Researcher: The target is an HPt domain-containing protein from Nostocaceae.

Target sequence: MDEISKAEVLSNVLDAIALNELKDTICNNIVEEFIQIIDTYLEDTPQRLRSLSNAIIHGNAKTLQLEAHSLKSSSAIVGAKKLSLLCKQLEKLGRDGNINDAVLLVSQAMAEYVQVEAALQWECKVQHS

Starting minibinder sequence: MLTPREQFAVFVRGLFRTLRGTRQRPSLGPEVYPRAAQEEDARIEEAYENRIDELRIELWGVA

Modeller: All the structures and binding outcomes here are computed predictions, and none is a measurement.

Researcher: With the starting binder as the template, what does V12K do?

Modeller: Predicted affinity falls sharply. V12, in the binder's first helix, rests against the target's I26 and I77, and the lysine mutant has no reliable bound structure. A long, charged side chain probably fits poorly between two isoleucines. The template stays.

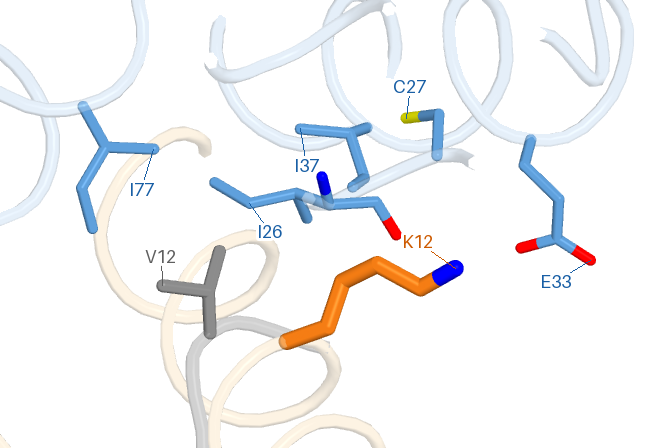
V12K laid onto the template's pose, with the old side chain gray, the new one orange and target residues, including I26, I37 and I77, blue. Throughout, dashed lines are the polar contacts of just the one model drawn; the description keeps to bonds found in a majority of the models.

Researcher: And V12S at the same position?

Modeller: This mutant ranks far worse and is set aside. It cannot be placed on the target with confidence. In this template, a small polar serine may give up too much of valine's hydrophobic contact with target I26 and I77.

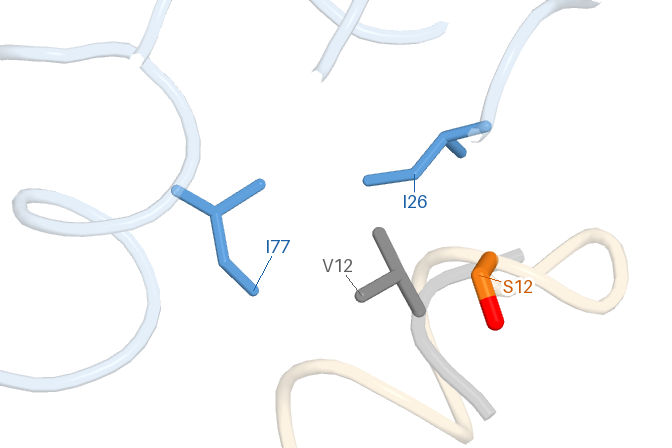
V12S beside target I26 and I77.

Researcher: What about F8Y, also in the first helix?

Modeller: Predicted binding is greatly improved. F8 lies against target I26, and tyrosine keeps that contact while reaching target E21. A ring with a polar tip plausibly suits this boundary between hydrophobic and charged surface. Elsewhere, binder D53 gains a salt bridge to target K72 and a hydrogen bond to S73, while some packing is lost, so the benefit may not be purely local. F8Y joins the template.

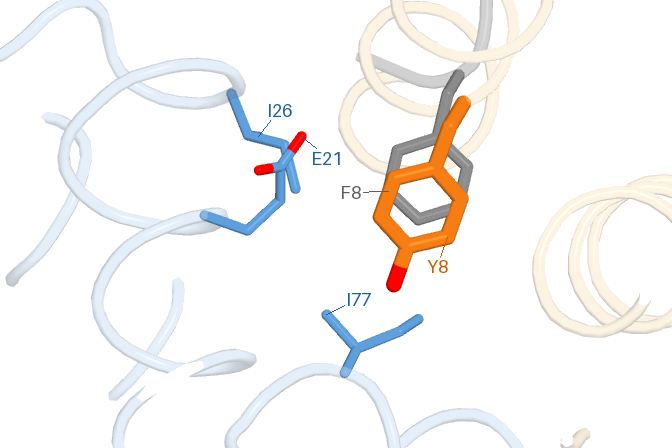
F8Y with target E21, I26 and I77.

Researcher: How does R13E+E45V+I52M compare?

Modeller: It ranks far worse, so the template holds. R13E removes a hydrogen bond to the backbone of target I26. In the second helix, E45V loses a salt bridge to target R48 and a hydrogen bond to S70, while M52 still touches target I77. The lost polar contacts may be responsible, but no mutation is isolated.

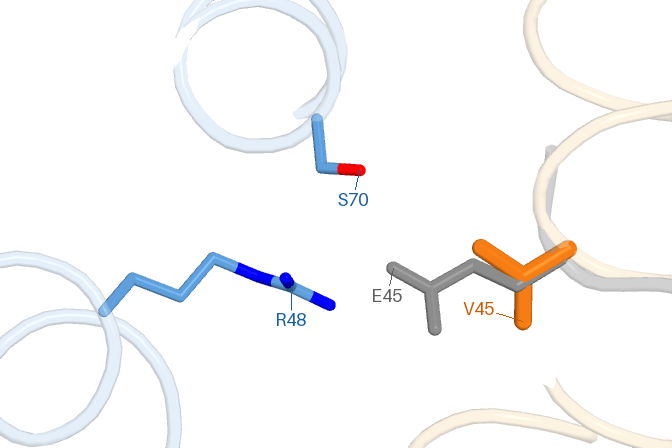
E45V with target R48 and S70.

Researcher: What happens with Y8F+E46Y?

Modeller: The predicted effect is strongly negative, and neither is kept. Without its hydroxyl, binder residue 8 keeps target I26 but loses E21. In the second helix, E46 only grazes target L66, whereas Y46 lies against H69. Undoing the favorable F8Y is the likelier cause, although Y46 may contribute.

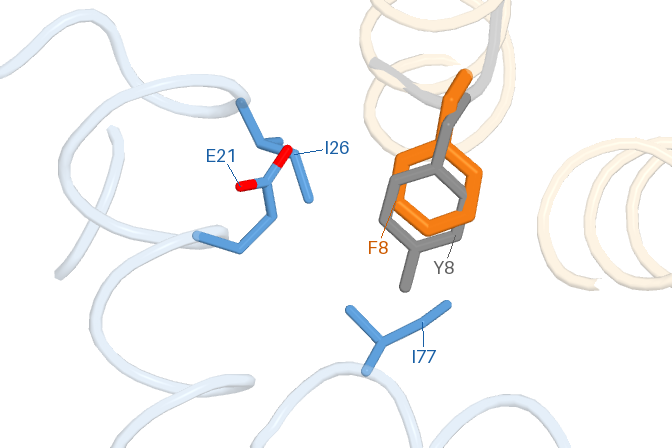
Y8F with target E21, I26 and I77.

Researcher: And F11V+V12S?

Modeller: Predicted affinity rises, and both enter the template. Binder residue 11 has no lasting target contact before or after. S12 retains valine's contacts with target I26 and I77, and binder F16 now reaches target V78. V12S alone ranks far worse in the starting binder, so its effect seems to depend on Y8, V11 or both. The contacts do not explain that reversal.

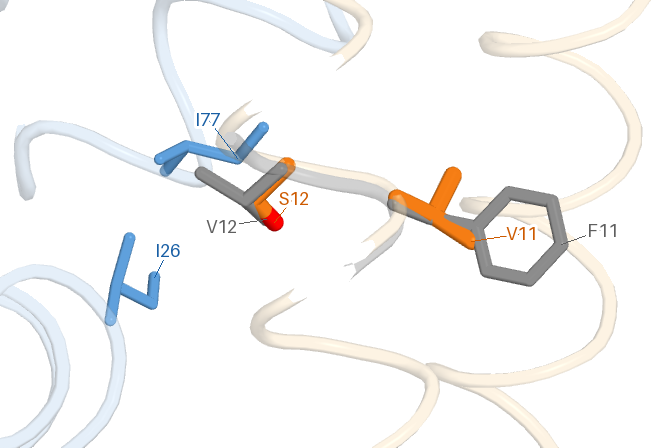
F11V+V12S with target I26 and I77.

Researcher: What does R5K+F16I+R23I do to the first helix?

Modeller: Predicted binding is greatly reduced, and the template stays. The binder's F16 ring spans target I37, T40, Y41, S74, I77 and V78, whereas isoleucine reaches only I37 and I77. I23 cannot make arginine's salt bridge to target D44 or its hydrogen bond to Q47, and K5 pairs with target D24 instead of E21. The binder also shifts, and any of these changes could matter.

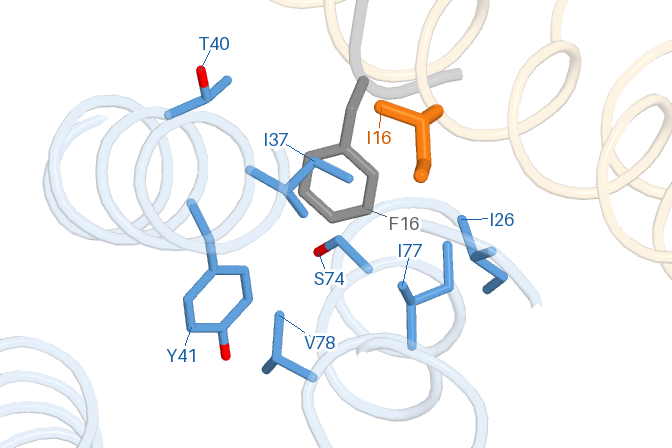
F16I among target residues including I37, Y41 and I77.

Researcher: How about R20K+E58Q?

Modeller: Predicted binding is essentially unchanged, and neither is adopted. Binder R20 skims target Q36 and T40, and lysine keeps the charge and a light touch on T40. Residue 58, in the binder's second helix, makes no persistent target contact in either form.

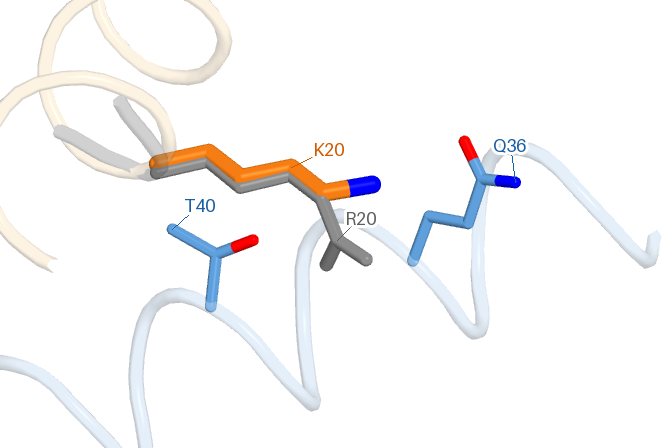
R20K near target Q36 and T40.

Researcher: What is the outcome for F16Q+R23N?

Modeller: It ranks far worse, with no dependable bound model, and is dropped. Glutamine puts a polar amide where F16 covers a largely hydrophobic patch. Asparagine is shorter than R23 and lacks the charge to pair with target D44. Both are plausible costs.

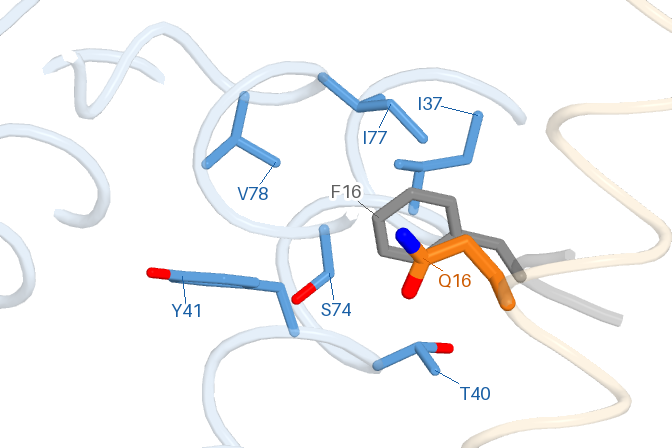
F16Q with target I37, T40, Y41, S74, I77 and V78.

Researcher: And A9Y+S12W?

Modeller: Predicted affinity falls steeply, leaving the template as it is. Binder A9 sits against target T25 and I26, and S12 against I26 and I77. Large rings at these positions may hold the first helix away, though the mutant's placement is too uncertain to show it.

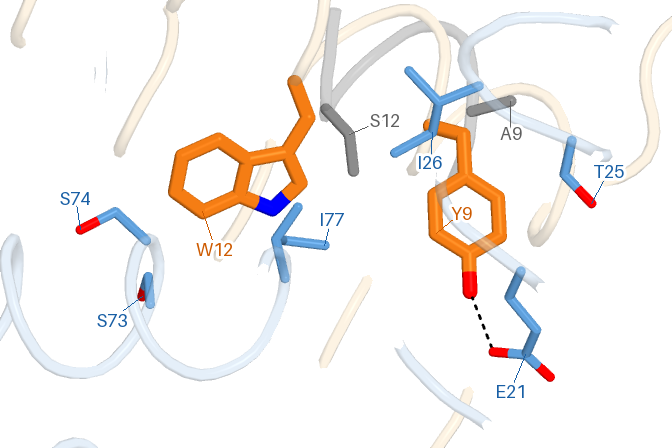
A9Y+S12W with target residues including T25, I26 and I77.

Researcher: What about S12W+E49N+N50Y?

Modeller: This ranks far worse and is not kept. W12 reaches target S73 and S74 as well as I26 and I77, but binder F16 loses target Y41, S74 and V78. In the second helix, N49 retains a hydrogen bond to target S70 and adds one to S73, while Y50 meets target H69 more fully than asparagine does. Tryptophan may be crowding F16 out, at a cost the new contacts cannot repay.

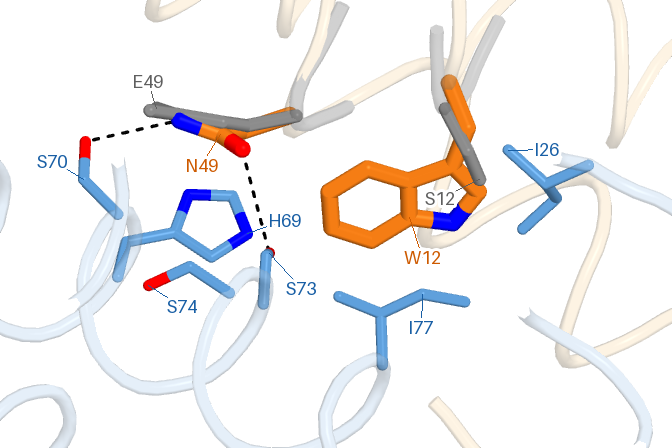
S12W+E49N with target residues including S70, S73, S74 and I77.

Researcher: How does A9G+E45Q+D53R fare?

Modeller: The predicted effect is strongly negative, no trustworthy complex emerges, and the template stands. Glycine removes the methyl group facing target T25 and I26 and may loosen the helix. Q45 lacks the charge that pairs with target R48. D53R puts a positive charge where aspartate bridges to target K72 and hydrogen-bonds to H69. Their separate effects are unresolved.

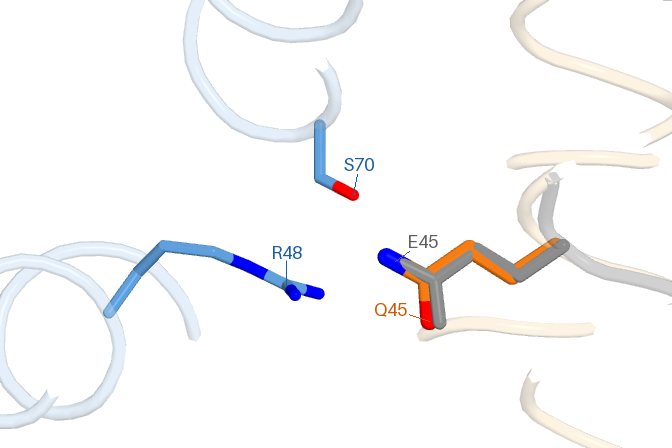
E45Q laid onto the template's pose, with target R48 and S70.

Researcher: What does R20M do alone?

Modeller: Predicted binding is greatly reduced, so it is discarded. Where arginine brushes target Q36 and T40, methionine settles against T40, Y41 and D44. The binder shifts, losing its R5 salt bridge to target E21 and its S12 contact with target I77. A hydrophobic side chain here seems to gain local packing by pulling the helix out of position.

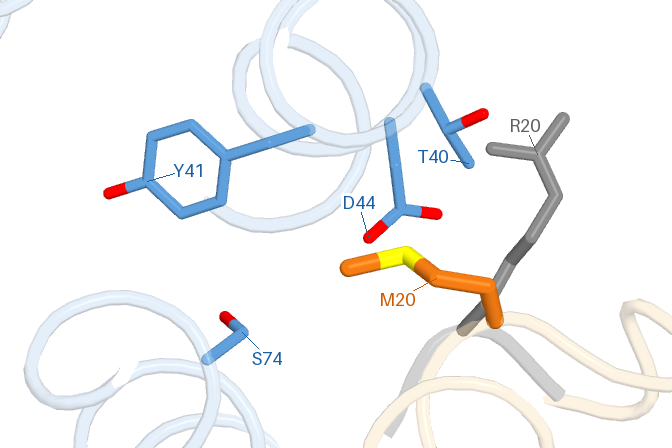
R20M with the old binder laid onto the new pose, beside target T40, Y41, D44 and S74.

Researcher: And R20K alone?

Modeller: It ranks about level with the template, which stays. Lysine just brushes target T40 and loses arginine's faint contact with Q36. Set beside methionine, this suggests that a positively charged side chain suits this edge of the interface.

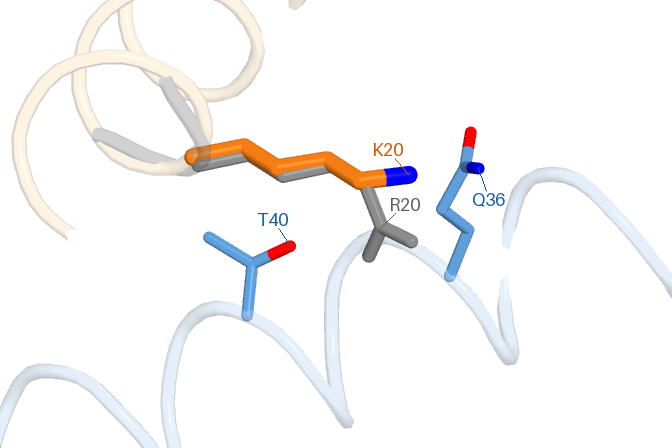
R20K beside target Q36 and T40.

Researcher: What comes of R5L+F16V+R56I?

Modeller: Predicted affinity falls a long way, and none is carried forward. The bound arrangement is uncertain, but leucine cannot reproduce R5's salt bridge to target E21 or hydrogen bond to T25. Valine is probably too small for the patch under F16, and R56I alters the second helix's contact with target A76.

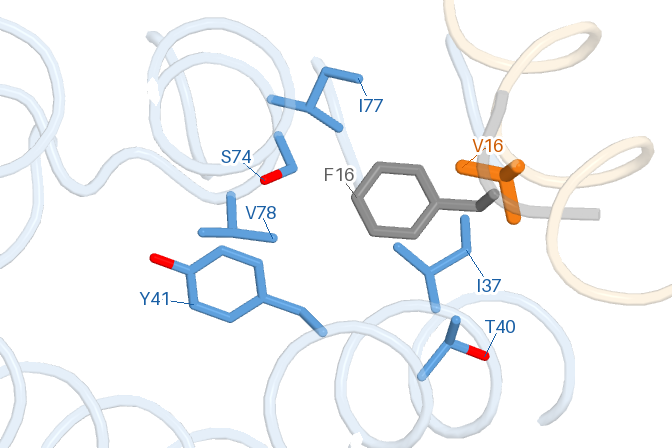
F16V with target I37, T40, Y41, S74, I77 and V78.

Researcher: How about S12M+E45D+E46V?

Modeller: The mutant ranks far worse, lacks a reliable placement and is set aside. Methionine may be too long for the space by target I26 and I77, consistent with the lysine and tryptophan mutants. D45 also shortens the reach toward target R48, while V46 replaces a glutamate that hardly meets target L66.

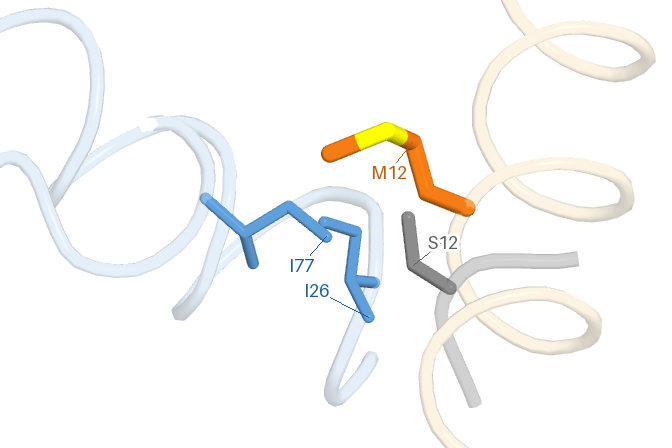
S12M with target I26 and I77.

Researcher: And A9L+F16L?

Modeller: Predicted binding is much reduced, and the template remains. No convincing complex is modelled. L9 adds bulk facing target T25 and I26, and L16, though hydrophobic, lacks the broad ring that spreads from target I37 to V78. Shape may therefore matter at either position.

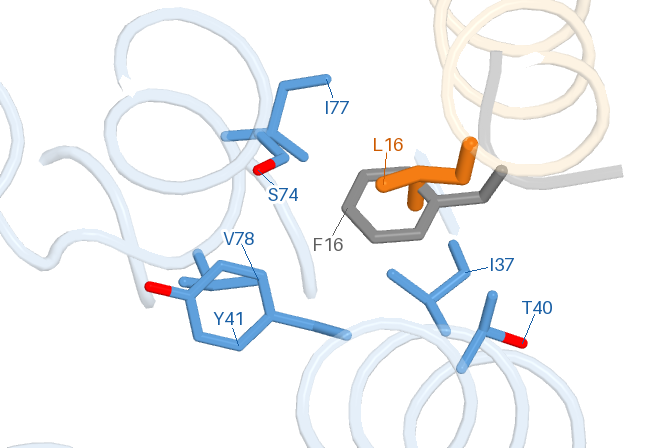
F16L with target I37, T40, Y41, S74, I77 and V78.

Researcher: What does E58Q do by itself?

Modeller: The predicted effect is about neutral, and it is not adopted. Neither side chain steadily touches the target. Binder R23 switches its salt bridge from target D44 to E43, and F16 loses target V78, so those details appear to have some latitude.

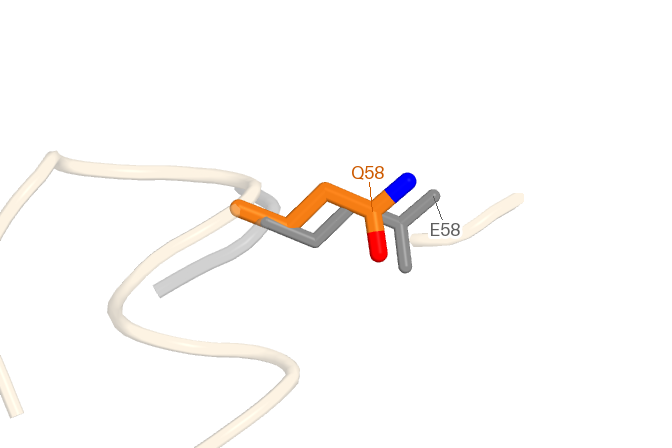
E58Q, with no target residue near enough to draw.

Researcher: What about R20K+P26E+E45A?

Modeller: It ranks better and becomes the template. K20 now rests on target T40. E26 lightly touches target Q47, where the binder's proline has no steady contact, and binder R23 gains target E43 but loses its hydrogen bond to Q47. A45 gives up the bonds to target R48 and S70, so they are dispensable here. R20K alone is neutral, which points to the other mutations or the combination. Removing proline or adding alanine might favor the helices, but the contacts do not settle it.

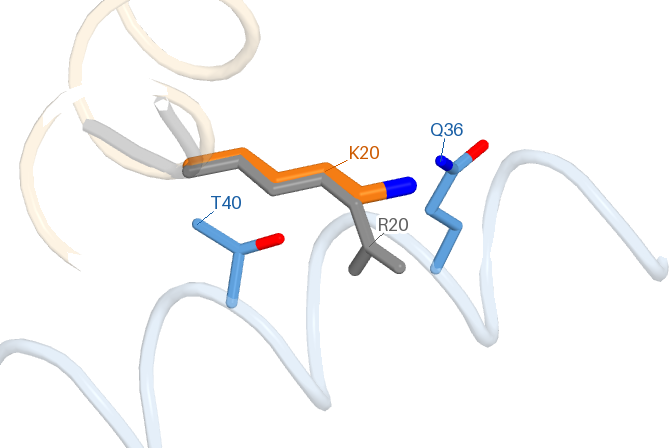
R20K with target Q36 and T40.

Researcher: Which design ranks best overall?

Modeller: The one carrying F8Y+F11V+V12S+R20K+P26E+E45A. It ranks far better than the start, and its interface is predicted with confidence.

Final sequence: MLTPREQYAVVSRGLFRTLKGTRQRESLGPEVYPRAAQEEDARIAEAYENRIDELRIELWGVA

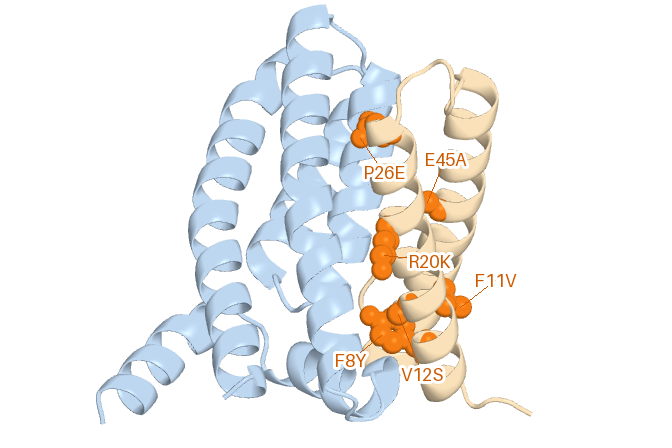
The whole final complex, with the target pale blue, the binder pale orange and side chains that differ from the start as orange spheres.

Researcher: What does this target want from a binder?

Modeller: The predictions favor a first helix fitted closely over target I26, I37 and I77. Binder F16 covers the broadest patch, and every mutant replacing it ranks far worse, though each carries other mutations too. Tyrosine at binder position 8 has the clearest individual support. Positions 9 and 12 appear to need small side chains, alanine at 9 and valine or serine at 12, with serine favored only alongside Y8 and V11.

Around that center, the favored design pairs binder R5 with target E21, R23 with D44 and D53 with K72. Binder R13 hydrogen-bonds to the backbone of target I26, and E49 to target S70, while binder I52 adds hydrophobic contact with target I77. Binder position 20 suits lysine or arginine, position 58 tolerates glutamine, and position 45 can do without its salt bridge.

The predictions argue against bulk at binder positions 9 and 12, losing the ring at 16, and methionine at 20. Added contacts tend to rank poorly when they come with a displaced first helix or a less well seated F16.